# Substitutions in a nanobody against a Fido domain protein

The target, a Fido domain-containing protein from the TACK group of archaea: MRVHYLSYEILVNINREITSTYGLAYGILNERALESILETVKYKGSPLKSKKENLAEKAAYLLYELIAQHPFVDGNKRTALIATITFLELNGYQLEFEEKEAEELTIAIGRGKTSYPEVRRWIIGRLKTK

The starting nanobody (VHH): QVQLVETGGGLVQAGGSLRLSCVASGGTLSIYAVGWFRQAPGKERDFVAGIFVRLGGTYYQDSVKGRFTISRDNAKNTVYLQMNSLKPEDTAVYYCKALRLGGGKSPSLAPVWGRGTLVTVSS

Co-folded model of the target and the binder:
Amino acid sequence: MRVHYLSYEILVNINREITSTYGLAYGILNERALESILETVKYKGSPLKSKKENLAEKAAYLLYELIAQHPFVDGNKRTALIATITFLELNGYQLEFEEKEAEELTIAIGRGKTSYPEVRRWIIGRLKTK
Amino acid sequence: QVQLVETGGGLVQAGGSLRLSCVASGGTLSIYAVGWFRQAPGKERDFVAGIFVRLGGTYYQDSVKGRFTISRDNAKNTVYLQMNSLKPEDTAVYYCKALRLGGGKSPSLAPVWGRGTLVTVSS
Repeated sequence: MRVHYLSYEILVNINREITSTYGLAYGILNERALESILETVKYKGSPLKSKKENLAEKAAYLLYELIAQHPFVDGNKRTALIATITFLELNGYQLEFEEKEAEELTIAIGRGKTSYPEVRRWIIGRLKTK
Repeated sequence: QVQLVETGGGLVQAGGSLRLSCVASGGTLSIYAVGWFRQAPGKERDFVAGIFVRLGGTYYQDSVKGRFTISRDNAKNTVYLQMNSLKPEDTAVYYCKALRLGGGKSPSLAPVWGRGTLVTVSS
């Protein structure tokens, strides 16, 4: 039951891919935040919880913090969502959602209008196995 | 719209090499990443390697690092998996998967899978 994590390089490459695709400015405002988020996500969860619950906690942390800490110049919401989708897929889960739901959630995170537990519940309710 | 076709599978002796190809056609501009997955008999489908198509970042399952190399030829809309130093435990059906950016209703569209190509590594 091994969890596969995103590397710093992969996370930066996701942002580069997104900014190139949408014509957005590329840059990293806070490299330390990126490193801290990627390390801390490894410790989210508990051996007492199911694989699904642990992955949801880790995914929620990644989504929430990449938006809230705004570590890139641009594309933070899209980068966070794509990184979260990629993380879950590496671990055998698909995230199922309507774009409007994801847009509302990611905006709410960015404005400080939602919480980590709410993001976790949002993800748990939308996880599917392949 | 998007279709993926894998080729290059076959029978090979342990220690040998194969190169798999995944050719994409249709609306390929939406593709942001391509991954290889494999499914051994009686097992779930597992991630092998992935590549981000515009800038070329790669990532690998630990068990294949140093043995497998993923690459892309953008002009041919093809992603390759070079598999060296093959072991019997690499025996599986190998699938490519395209991850796509959404335009209006979703940041990503449903992924597209290829039909698979069989790799058998004999001891």

The site was mostly helical. The binder's CDR2 lay along the target's I10 to T21 stretch and reached T86 and L90, while CDR3 met target T21, Y22, L81 and E89. Framework residues touched target R2, H4 and L90. Numbering is sequential along each chain, with no antibody scheme.

All structures and effects here came from comparing computer predictions, and none was measured. Each round altered the parent, the best design up to that point.

Round 1. G57W+T58I was predicted to be harmful. In CDR2, G57 had grazed target N13 and T58 had no regular partner; the variant could not be placed reliably. Tryptophan may have been too bulky beside the helix, though the two effects could not be separated.

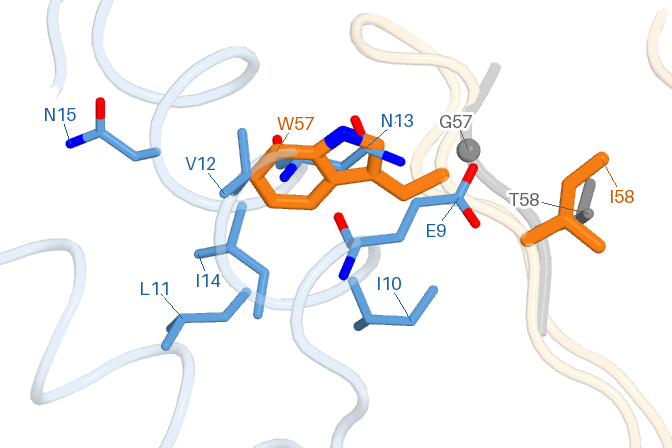
G57W+T58I laid onto the parent's pose near target I10, N13 and I14, with old side chains gray, new ones orange and target residues blue. The close-ups each come from a single predicted structure, whose polar contacts are dashed; the discussion ignores those that don't recur across predictions.

Round 2. The calculation strongly favored I31D+G104P, which became the parent. In CDR1, D31 met target T21, where isoleucine had made no lasting contact. In CDR3, P104 gave up glycine's faint touch on target E99, but may have stiffened the loop. The pose shifted, bringing binder F37 against target E89 and taking binder Y32 off target I82, so neither substitution could be credited alone.

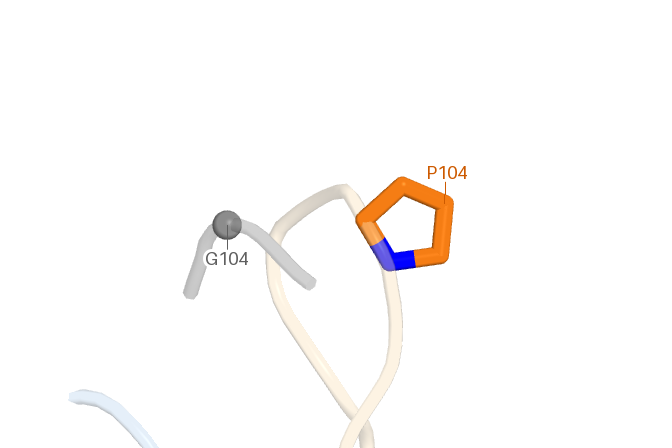
G104P, with the old binder laid onto the new pose and no target residue close enough to draw.

Round 3. Y59E+K97Y was strongly disfavored. CDR2's Y59 had rested against target I10 and T86, and glutamate kept only I10. CDR3's K97 had formed a salt bridge with target E89 and a hydrogen bond to Q94; tyrosine merely leaned on E89. Losing both an aromatic surface and a charge pair probably outweighed new contacts elsewhere.

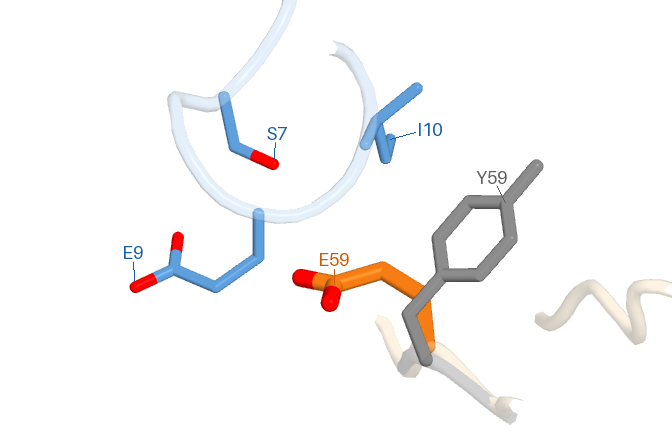
Y59E near target S7, E9 and I10, with the old binder laid onto the new pose.

Round 4. R54K+L101P was predicted to be very harmful. CDR2's R54 had hydrogen-bonded to target E17 and T21 and lain against S20 and T21, whereas lysine only brushed them. CDR3's P101 retained leucine's contact with target I82 and added a backbone bond to Y22. This suggested that the cost lay in losing arginine, with its broader hydrogen-bonding head.

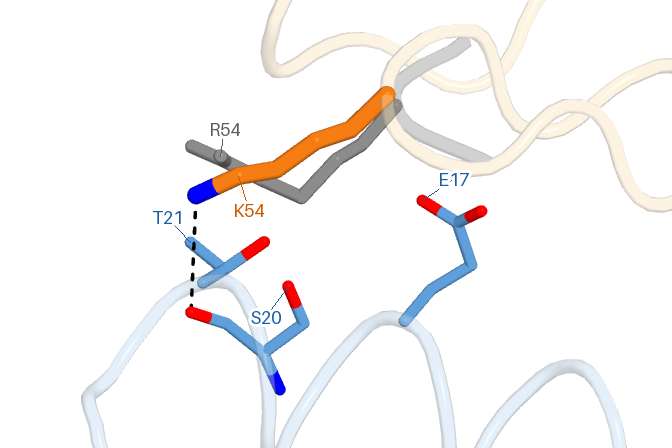
R54K beside target E17, S20 and T21.

Round 5. L55V+K105P was heavily disfavored, and no dependable binding arrangement emerged. CDR2's L55 had covered target R16 and E17, with a backbone bond to E17, while CDR3's K105 had no consistent partner. Shorter valine may have fitted poorly, or proline may have distorted CDR3.

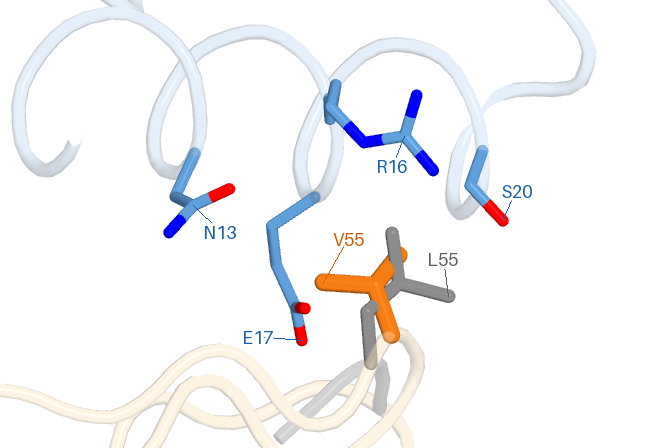
L55V beside target N13, R16, E17 and S20.

Round 6. The prediction for V53R+L109I was also very harmful, with the binder's placement uncertain. CDR2's V53 had only skimmed target E17, and CDR3's L109 had sat against target L81, F97 and E99. A long charged residue at 53 may have disturbed its loop, but the contacts did not settle the cause.

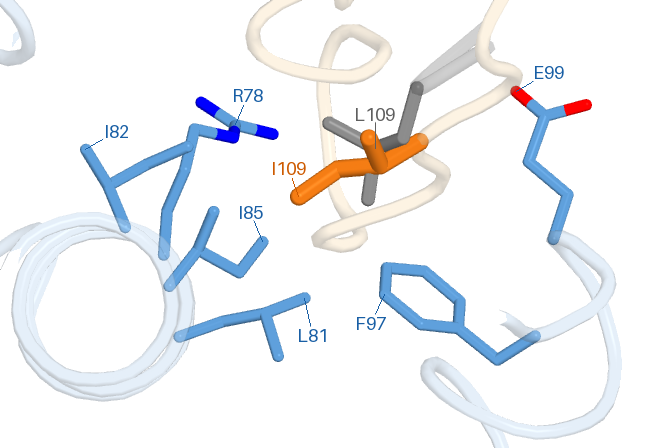
L109I near target L81, F97 and E99.

Round 7. R54K+L55S was strongly disfavored and gave no trustworthy model of the complex. These neighbors had together gripped target R16, E17, S20 and T21. Lysine had already made weaker contacts in round 4, and small, polar serine presumably could not replace leucine's packing.

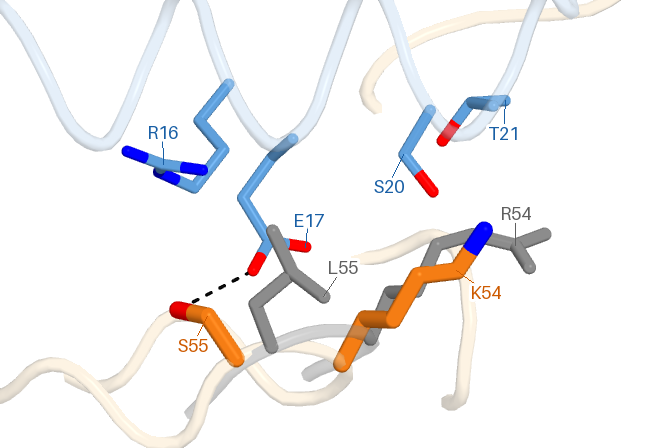
R54K+L55S beside target R16, E17, S20 and T21.

Round 8. G57S+P111D was predicted to be helpful and was carried forward. Glycine had only grazed target N13 and E17, while serine nestled against N13 and hydrogen-bonded to it. CDR3 position 111 had no regular partner before or after, though binder L109 gained contact with target R78. The small hydroxyl side chain was the likelier contributor, but was not tested alone.

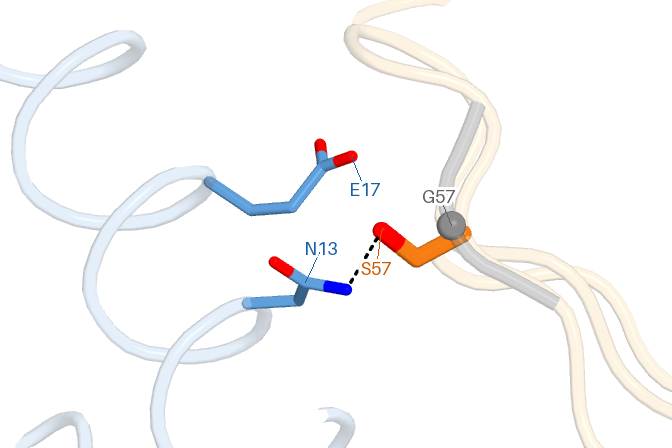
G57S beside target N13 and E17.

Round 9. The calculation strongly disfavored G56N+L109M. CDR2's G56 had made a backbone bond to target E17, which asparagine lost. M109 kept leucine's contacts with target R78, L81 and F97 and added E99. Binder R54 also lost its packing against target T21, suggesting that a side chain at 56 unsettled CDR2.

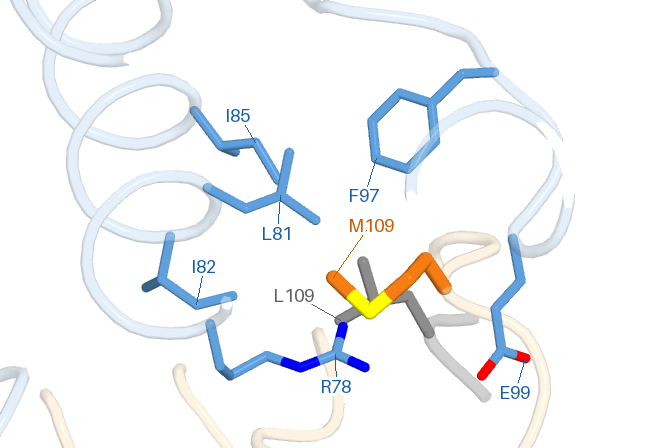
L109M near target R78, L81, F97 and E99.

Round 10. F52Y+S108D was predicted to be harmful. CDR2's F52 had lain against target I14, E17 and I82; tyrosine gained a hydrogen bond to T86 but lost I82. CDR3 position 108 lost its marginal contact with target E99. The hydroxyl may have suited this largely nonpolar patch poorly, or aspartate may have been repelled by E99.

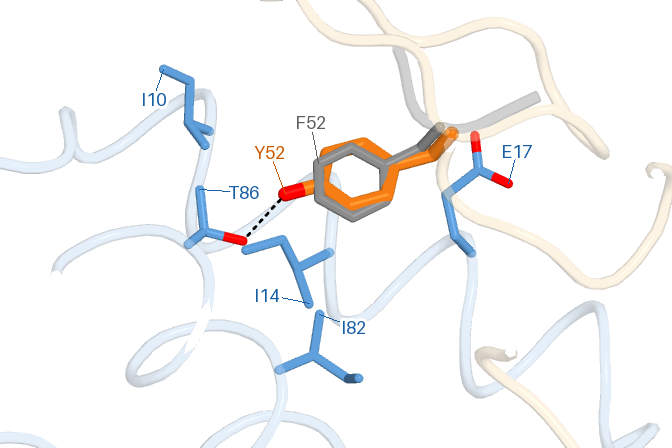
F52Y among target I14, E17, I82 and T86.

Round 11. L101H+P107W came out as harmless, with no clear gain, so the parent stayed. H101 kept target I18, lost I82 and gained a backbone bond to Y22. CDR3's P107 had made only glancing contacts, whereas tryptophan spread across target K77, R78, L81, E103 and T106. Losses elsewhere, including binder G103's bond to target Y22, may have offset the extra surface.

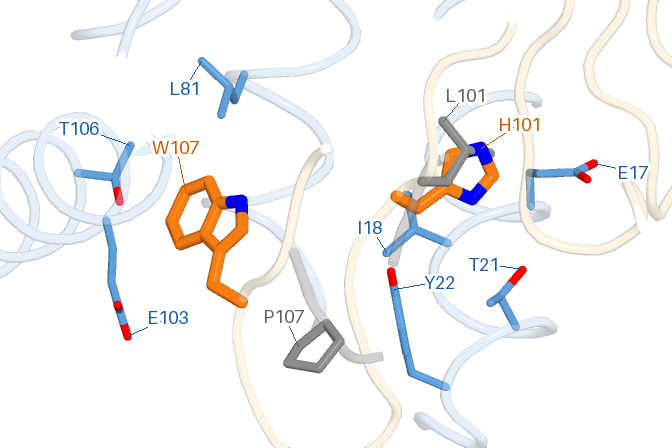
L101H+P107W near target I18, Y22, L81, E103 and T106.

Round 12. L55F+G103L was predicted to be very harmful. Both positions kept their contacts, with F55 adding target S20 and CDR3's L103 adding target R78. However, binder G56 lost its bond to target E17, and binder R54 and Y59 lost packing against target T21 and I10, respectively. The added bulk may have displaced CDR2.

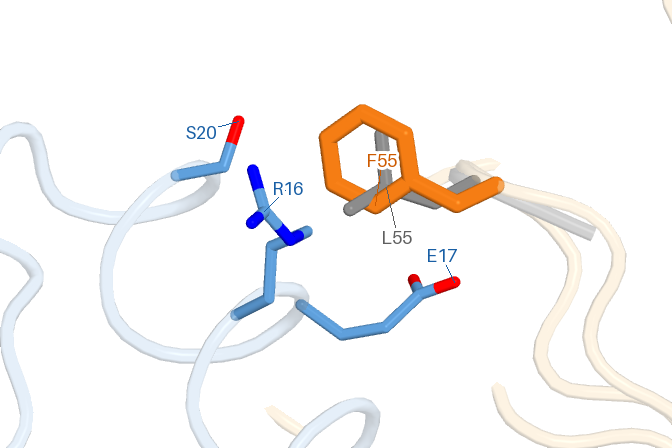
L55F beside target R16, E17 and S20.

Round 13. F52Y+Y59E was heavily disfavored and left the binding position unresolved. F52 had covered target I14, E17 and I82, and Y59 had covered target I10, T86 and L90. Each substitution had appeared in an earlier disfavored pair, and together they probably made this face too polar.

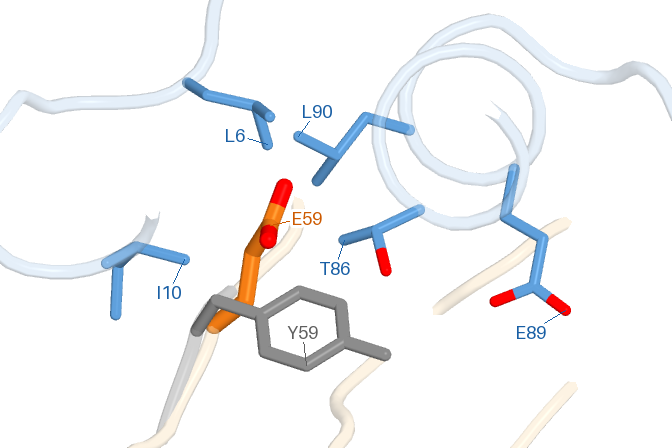
Y59E laid onto the parent's pose near target I10, T86 and L90.

Round 14. The calculation went strongly against F52L+P104G, again without a reliable placement. Leucine removed the ring that had met target I14, E17 and I82. P104 had scarcely reached target Y22, so any cost of restoring glycine more likely came from loop flexibility.

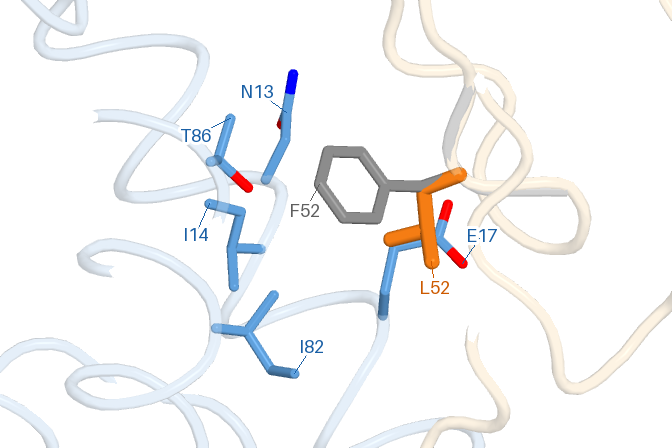
F52L laid onto the parent's pose near target I14, E17 and I82.

Round 15. G102P+L109S was favored and became the parent. CDR3's G102 had skimmed target T21 and Y22; proline settled against R78 and I82, with a backbone bond to R78. S109 surrendered leucine's contacts with target R78, L81 and F97 and just brushed E99. Binder S57 gained hydrogen bonds to target E17 as binder R54 lost one. Proline's new contacts plausibly outweighed the lost leucine, though neither substitution was isolated.

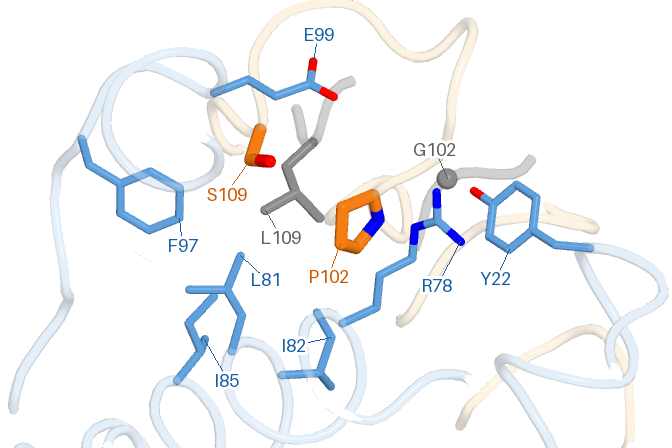
G102P+L109S near target Y22, R78, L81, I82 and E99.

The best design carried I31D+G57S+G102P+G104P+L109S+P111D. The calculation strongly favored it over the start and modelled its interface with confidence.

Its sequence: QVQLVETGGGLVQAGGSLRLSCVASGGTLSDYAVGWFRQAPGKERDFVAGIFVRLGSTYYQDSVKGRFTISRDNAKNTVYLQMNSLKPEDTAVYYCKALRLPGPKSPSSADVWGRGTLVTVSS

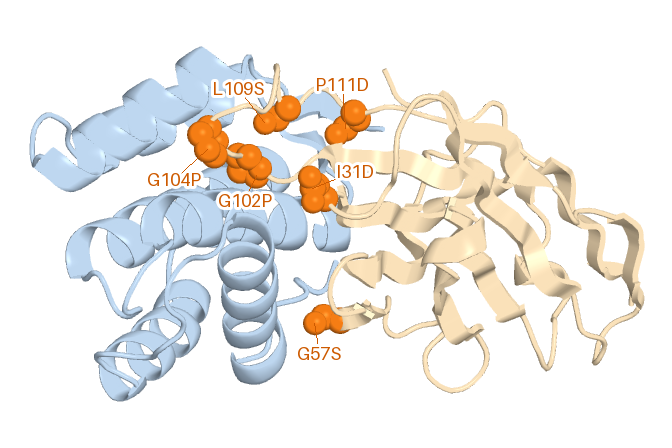
The final complex, with the target pale blue, the binder pale orange and side chains that differ from the start as orange spheres.

Because substitutions came in pairs, preferences at single positions remain inferences. The predictions favored a closely fitted CDR2, with aromatic F52 against target I14 and I82, and Y59 against target I10 and T86. Along the target's N13 to T21 stretch, they favored binder arginine at 54, leucine at 55, glycine at 56 and a small hydrogen-bonding serine at 57, the last three all bonding to target E17.

In CDR3, the favored design had positively charged K97 opposite target E89, and prolines at 102 and 104 beside target R78. Binder positions 101 and 107 tolerated a joint change, and a hydrophobic residue at 109 was dispensable alongside P102.

The predictions argued against adding polarity at binder 52 or 59, adding bulk at 55 to 57, shortening 54 or 55, and giving up the salt bridge at 97. Extra contacts were not enough when the hold of CDR2 on the target helix loosened.